Researcher: A binder at this site must cover exposed hydrophobic side chains while satisfying the charges and backbone groups among them, which are costly to take out of water. The target is an Fe/B12 periplasmic-binding domain-containing protein from Bacteroidota, and the binder is a nanobody.

Target: MLSEIVSPNPEAPVMVIFGGSPIRRAEVLNLIKSIDADITAYGVLSQEEGLQLLQSLPLVSLVLIGGRYTEDQRFAIKQFIADKLPHTAVTEPGWAYTYNDENIKKDLTKKLAEKMIIRNINNKTK

Starting nanobody: QVQLVESGGGLVQAEGSLRLSCLVSGDTSNIFFMGWYRQAPGKQREFVARIFSSGSIEYADSVRGRFTISKDNSKKTLYLQMGSLQPEDTAVYYCRLLARRNYWGQGTQVTVSS

Computed backbone of the complex, before any changes:
């Protein structure tokens, strides 16, 4: 079952979350809401669903690969992104950094800022 | 550019039926899904039904078994057959297409009287 947060701004940057369970996917979507309301995010529960979505979207700012995806699934997802979405950043909680909400939020914020999408939120010094 | 135009709304008595139509025009390449959403007065817009390009179909629990989504690619039209309508189904119904962007129609009013 697809989950989503749709920004009222039709030009809002797009995120895709490869979730491992309905409950944890919902928690990650709520975490994204806490960062910036001007983001559109889609949460999927399988590699197949996620790759089908990525094939349709011309521009994706960031992909989160959940910690429960296997090495082989993770490799396939990252290969697709490298081939078809070369400007899309990837965040891998539990694999690239310790899995907890603080670290997930920190890495999301960093990578969205690097794509110049939430610059005003990440600009702590004026 | 994509345009979505809904029709088929109206006033119907409880337990009645309606069929909504959504005519799709413009560039429809790379469709991920097409679907129906609704917004009752004073409430947030909510998911009703969607059909993915894969052929998979999803329904909200509140409409499962009563509503049927379908499409006719030759007519570029998405349908929502609504049966066993109840007053709580009263809302503005919106067609949505997720492709390169999110596209929304302007909505069609459905009113179910008790």

Modeller: Every structure and binding outcome here is computed, not measured in an assay. Numbering runs sequentially along each chain, without an antibody scheme. Each mutant is compared with its parent, the best design so far.

Researcher: The first mutant is T28I/E58D/R100G. The binder's T28, in CDR1, has no steady contact. Its E58, in CDR2, lies against target M1, hydrogen-bonds to the target's L2 backbone and sits near the like-charged target E49. Its R100, in CDR3, rests on target P58. Is complex formation favoured or disfavoured?

Modeller: Strongly disfavoured, in the prediction. No reliable bound arrangement emerges, and the loss cannot be assigned to any one mutation.

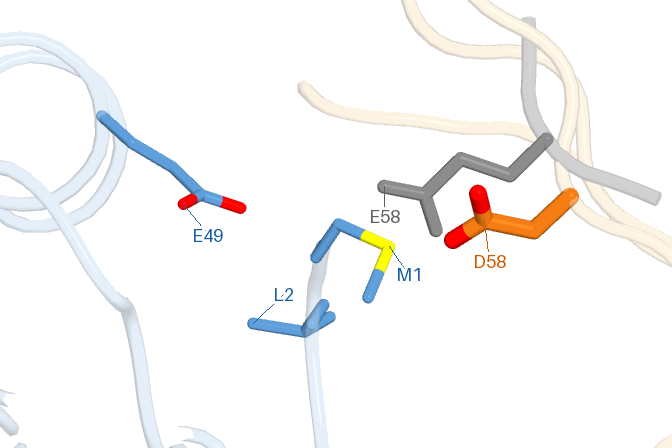
E58D beside target M1, L2 and E49, with the old side chain gray, the new one orange and target residues blue. These views use one predicted model apiece and draw its polar contacts as dashes; a bond that most other predictions lack is treated as absent in the text.

Researcher: In CDR1, F33 lies against target L2. Does F33V reduce the binder's hold?

Modeller: Yes, the predicted hold is greatly reduced, and the binder's placement becomes uncertain. Valine is probably too short to replace the ring's hydrophobic surface.

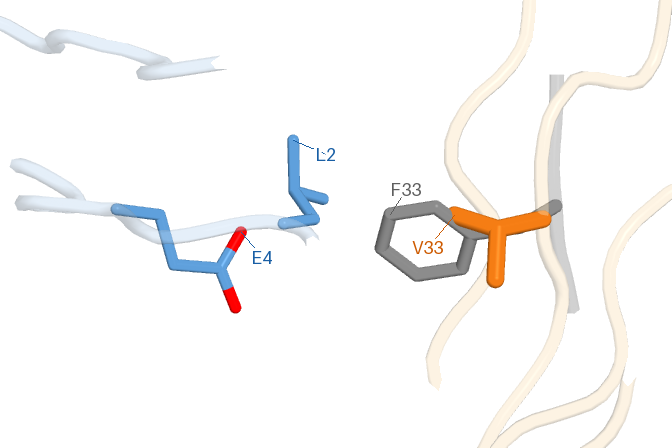
F33V with target L2 and E4.

Researcher: S54 in CDR2 grazes target Q52. In CDR3, L98 presses against target Y42 and N102 hydrogen-bonds to it. Is binding preserved in S54I/L98M/N102D?

Modeller: No, predicted binding falls sharply, with no dependable complex to inspect. Disturbing the surroundings of target Y42 is a plausible cause, but the mutations are not separated.

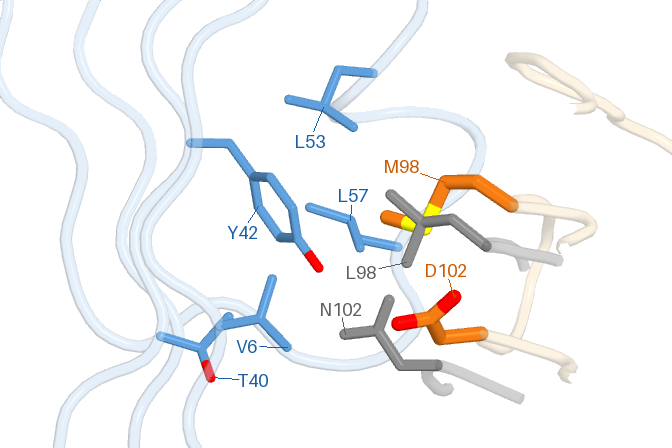
L98M and N102D with target V6, T40, Y42, L53 and L57.

Researcher: A99 in CDR3 only brushes target S56 and L57. What's the verdict on A99D?

Modeller: Unfavourable, with much weaker predicted binding. The docking is unresolved, though a carboxylate here might lose water without gaining a partner.

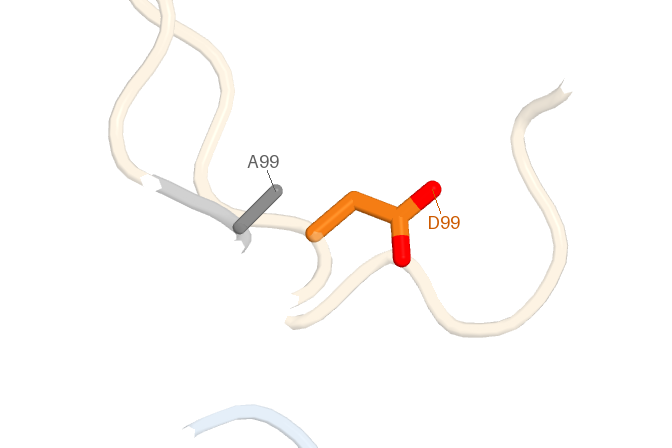
A99D, with no target residue close enough to be drawn.

Researcher: I31 in CDR1 makes glancing contact with target S56. Compared with the parent, does I31Y improve binding?

Modeller: No, predicted binding declines. The mutant has no trustworthy placement, and so faint an original contact does not explain the loss.

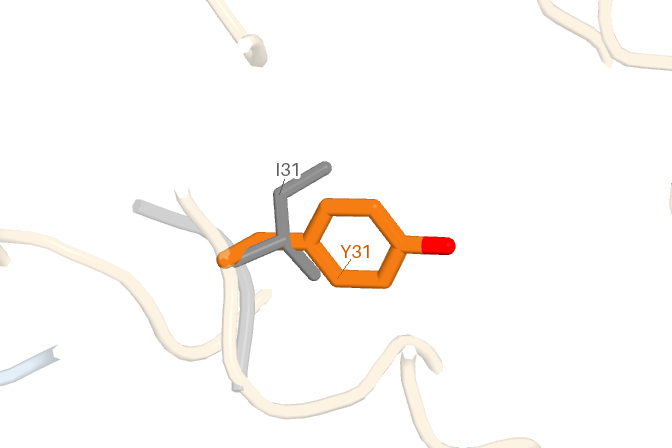
I31Y, with no target residue near enough to show.

Researcher: Consider F32L, in CDR1, where the ring nestles against target L2, Q52 and L53. Does it raise, lower or preserve binding?

Modeller: It lowers computed binding substantially, leaving the bound geometry uncertain. Leucine is still hydrophobic, so the ring's size or flat shape probably matters.

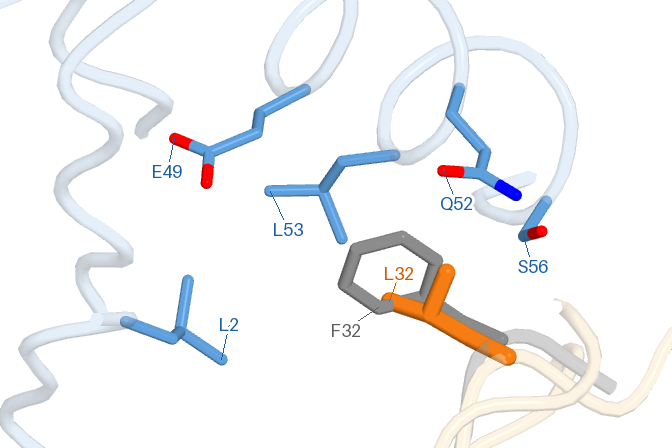
F32L with target L2, E49, Q52, L53 and S56.

Researcher: R96 in CDR3 forms a salt bridge with target E4 and a hydrogen bond with target Y42. Does R96S favour or disfavour complex formation?

Modeller: It is predicted to disfavour it heavily. No convincing complex appears, presumably because serine has neither the charge nor the reach for those partners.

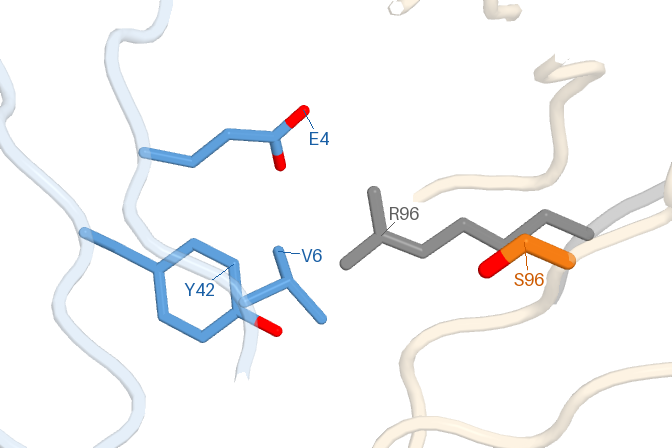
R96S with target E4, V6 and Y42.

Researcher: E58D/Y59L/A99Q alters the CDR2 contact with target M1 and L2. It also replaces neighbouring Y59, which skims target M1, and A99, at the edge of target S56 and L57. Does it loosen the hold?

Modeller: Yes, the modelled hold is reduced. The new contacts cannot be read reliably, and each mutation's share is unknown.

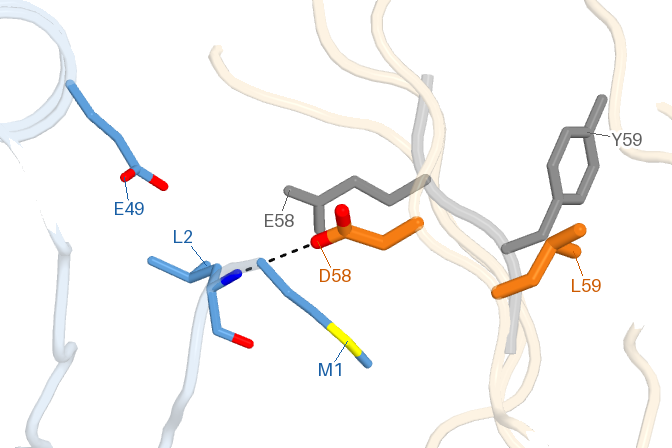
E58D and Y59L with target M1, L2 and E49.

Researcher: E58N alone removes the negative charge near target E49 and shortens the side chain that meets target M1 and L2. Is binding preserved?

Modeller: No, it is predicted to be far weaker, with no settled binding mode. Any relief of repulsion is apparently insufficient in this parent, but the contacts do not show why.

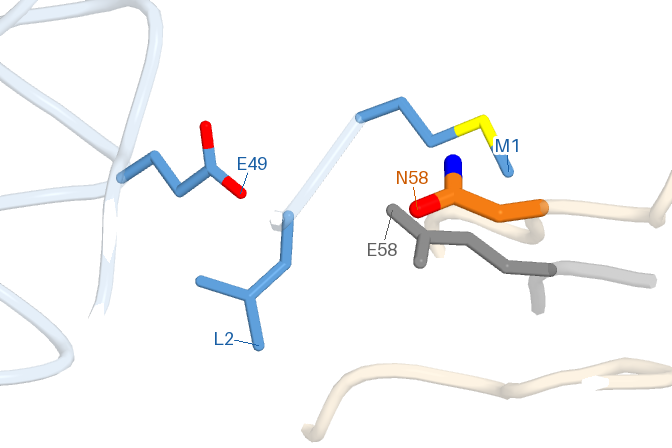
E58N with target M1, L2 and E49.

Researcher: What's the verdict on F32T, replacing the CDR1 ring that meets target L2, Q52 and L53?

Modeller: Very unfavourable for predicted binding, and the binder cannot be placed with confidence. Like leucine, the smaller and more polar threonine probably cannot cover this patch.

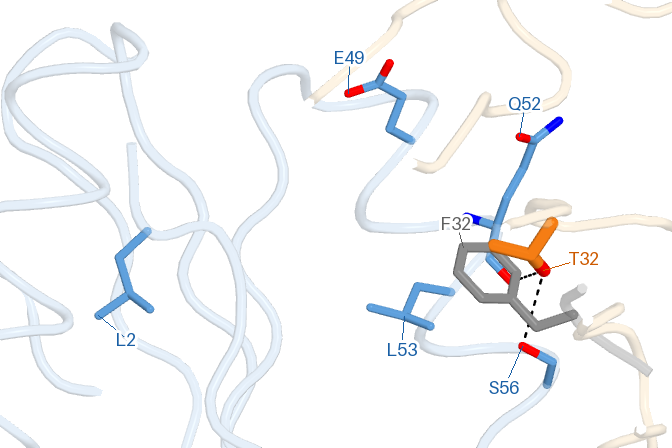
F32T with target L2, E49, Q52, L53 and S56.

Researcher: L98 in CDR3 leans on target Y42. Against the parent, does L98V bind better?

Modeller: No, computed binding declines steeply, without a well-defined complex. Valine branches closer to the backbone and may fall short of the target's ring.

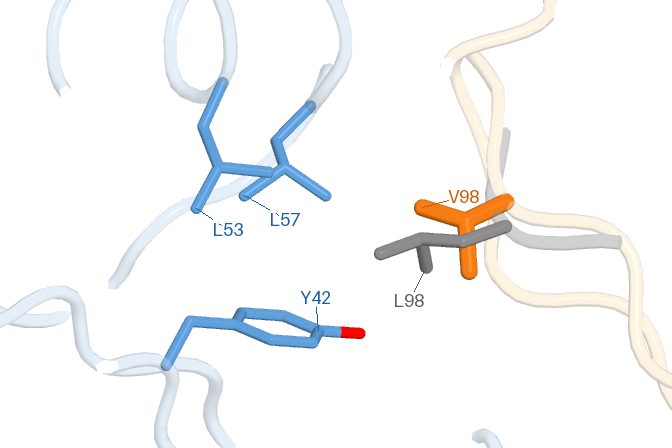
L98V with target Y42, L53 and L57.

Researcher: Consider Y59W, at the CDR2 position that just reaches target M1. Does it raise, lower or preserve binding?

Modeller: It preserves predicted binding. Tryptophan also only skims target M1, so the larger ring seems to add little. The parent stays.

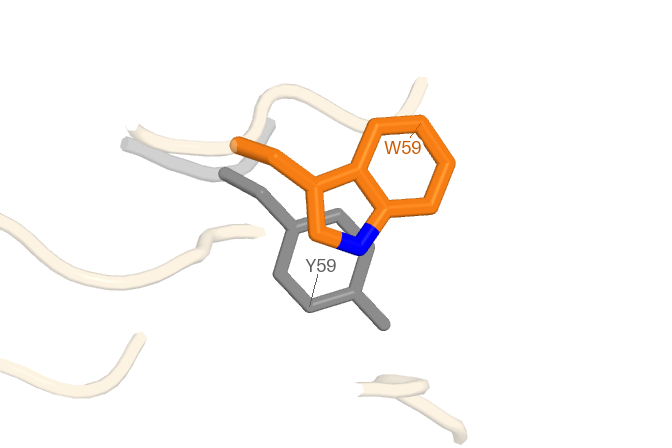
Y59W, with no target residue within drawing distance.

Researcher: F32M/E58W/A99K changes the CDR1 contact with target L2, Q52 and L53, the CDR2 contact with target M1 and L2, and the light CDR3 touch on target S56 and L57. Is complex formation favoured?

Modeller: It is strongly disfavoured in the prediction, with no credible docking. Losing the binder's F32 ring could contribute, as the single mutants suggest, but so could either other mutation.

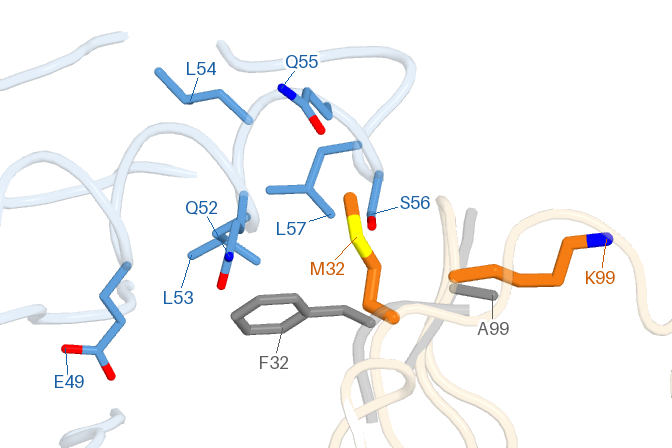
F32M and A99K, with the mutant laid onto the parent's pose, beside target E49 and Q52 through L57.

Researcher: In E58D/R96K/R100T, the binder's E58 starts against target M1 and L2 and near E49, its R96 bonds to target E4 and Y42, and its R100 rests on target P58. Does this reduce the hold?

Modeller: No, the predicted hold becomes firmer, and this mutant becomes the parent. Binder D58 keeps the contacts with target M1 and L2 without crowding E49, binder K96 keeps arginine's partners, and binder T100 lightly touches target S56 and P58. Elsewhere, the binder's F32, F33 and Y37 gain packing against target S56, Y42 and V6, respectively. Less repulsion and closer seating may explain the gain, but no mutation earns the credit alone, and E58D also appears in mutants that fare worse.

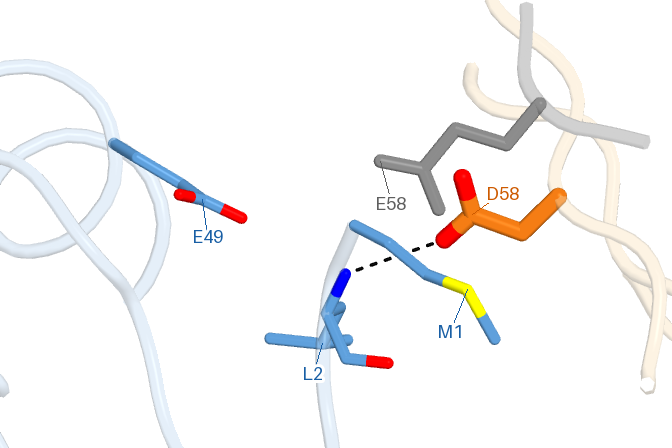
E58D with target M1, L2 and E49.

Researcher: The binder's own S56, in CDR2, has no lasting contact with the target. Is binding preserved in S56R?

Modeller: Preserved and improved, by prediction. The new arginine forms a salt bridge with target E49, probably because it has the length and charge to reach an acid that serine leaves unpaired. S56R is carried forward.

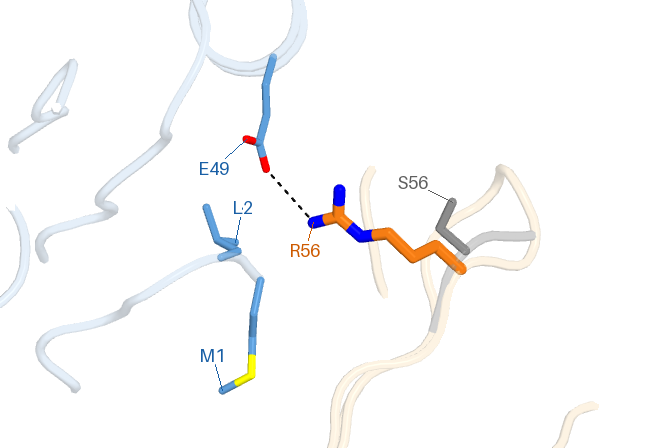
Binder S56R with target M1, L2 and E49.

Researcher: N102 in CDR3 hydrogen-bonds to target Y42. What's the verdict on N102Q?

Modeller: Favourable: predicted binding improves greatly. Glutamine trades that bond for hydrogen bonds to the backbone of target S7 and N9, and lies against target P10. The extra methylene likely brings the amide within reach of this loop. This is the new parent.

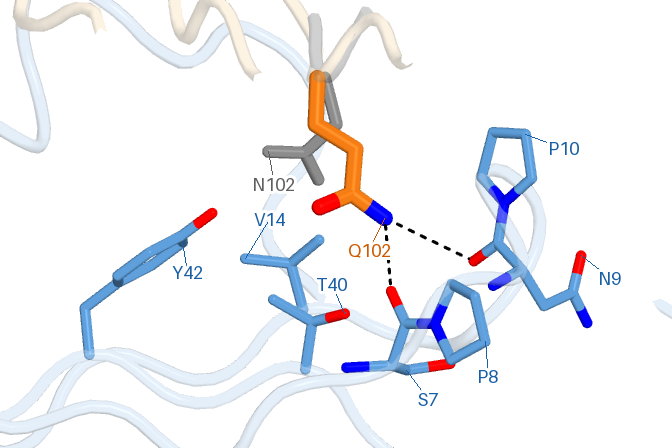
N102Q with target S7, P8, N9, P10 and Y42.

Researcher: D58 in CDR2 touches target M1 and hydrogen-bonds to the target's L2 backbone. Compared with the parent, does D58N improve binding?

Modeller: No, modelled binding is on a par, so aspartate stays. Asparagine keeps the same contacts, suggesting that the charge is dispensable here. The same residue fares badly in the starting design, so its effect appears to depend on the rest of the interface.

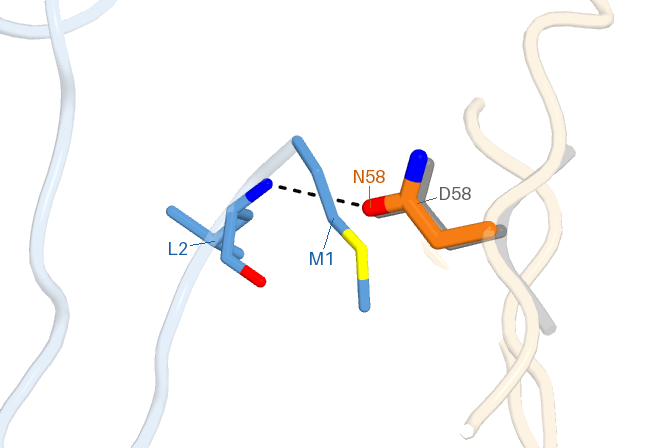
D58N with target M1 and L2.

Researcher: Consider F33L, whose CDR1 ring now meets target L2 and Y42. Does it raise, lower or preserve binding?

Modeller: It lowers predicted binding a great deal. Leucine hardly reaches target L2 and loses target Y42. As with valine, a smaller aliphatic group seems unable to fill the ring's space.

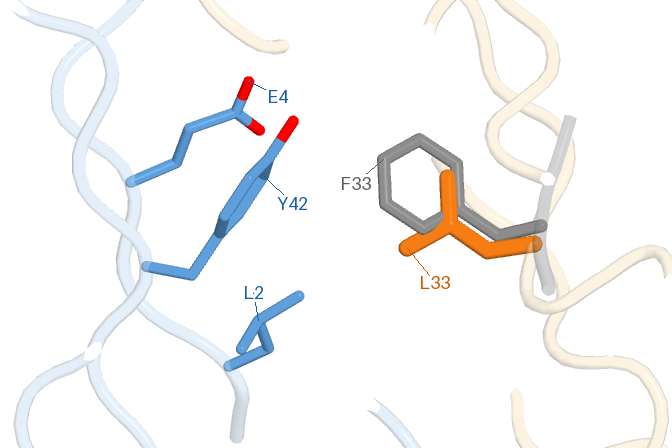
F33L with target L2, E4 and Y42.

Researcher: L98 in CDR3 now sits against target Y42 and L57. Is complex formation favoured or disfavoured by L98F?

Modeller: Heavily disfavoured, as computed. Phenylalanine keeps those partners, but binder F33 loses its packing against target L2, and binder T100 against target P58. The extra bulk may push neighbouring contacts apart.

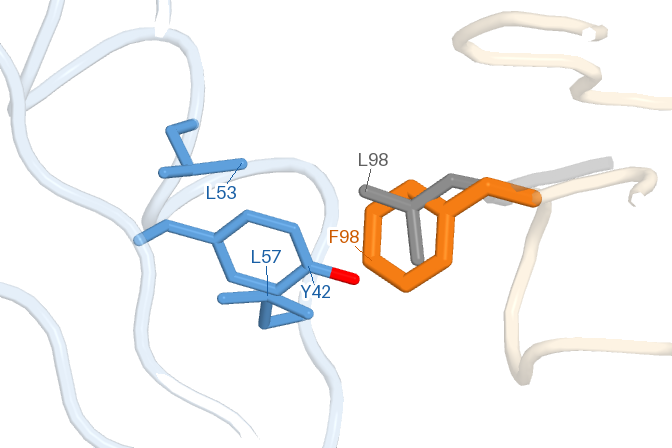
L98F with target Y42, L53 and L57.

Researcher: Which design is best overall?

Modeller: The one carrying S56R/E58D/R96K/R100T/N102Q. It is predicted to bind far better than the start, with a confidently modelled interface.

Final nanobody: QVQLVESGGGLVQAEGSLRLSCLVSGDTSNIFFMGWYRQAPGKQREFVARIFSSGRIDYADSVRGRFTISKDNSKKTLYLQMGSLQPEDTAVYYCKLLATRQYWGQGTQVTVSS

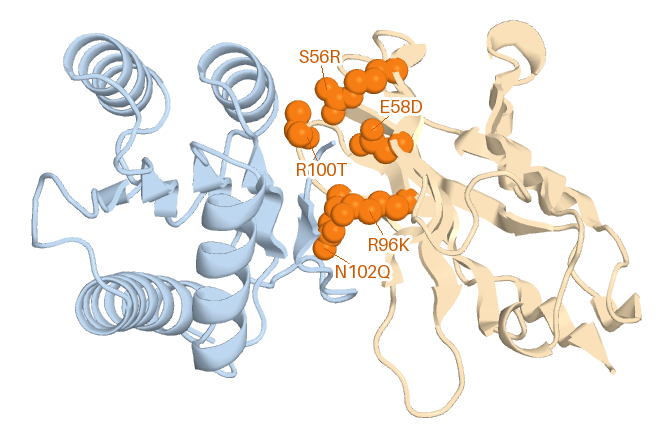
The whole final complex, with the target pale blue, the binder pale orange and side chains that differ from the start as orange spheres.

Researcher: What does this target want from a binder?

Modeller: The predictions favour a closely fitted hydrophobic centre. That means phenylalanine at binder position 32 against the target helix bearing Q52, L53 and S56, phenylalanine at 33 against target L2 and Y42, and leucine at 98 against target Y42 and L57. The binder's F52 also covers target L2, while framework R45 and W104 cover target V6 and P8.

Around that centre, they favour long, positive side chains facing the target's acids: binder R50 and K96 at target E4, supported by a hydrogen bond from framework Y37, and binder R56 at target E49. They also favour polar groups that reach the target's backbone, with glutamine at binder position 102 for target S7 and N9 and, in the final setting, aspartate or asparagine at 58 for target L2.

They argue against smaller, non-aromatic residues at binder positions 32 and 33, valine or phenylalanine at 98, and serine at 96. Even lightly touching positions need care: tryptophan is tolerated at binder position 59, but tyrosine at 31 and aspartate at 99 are predicted to weaken binding.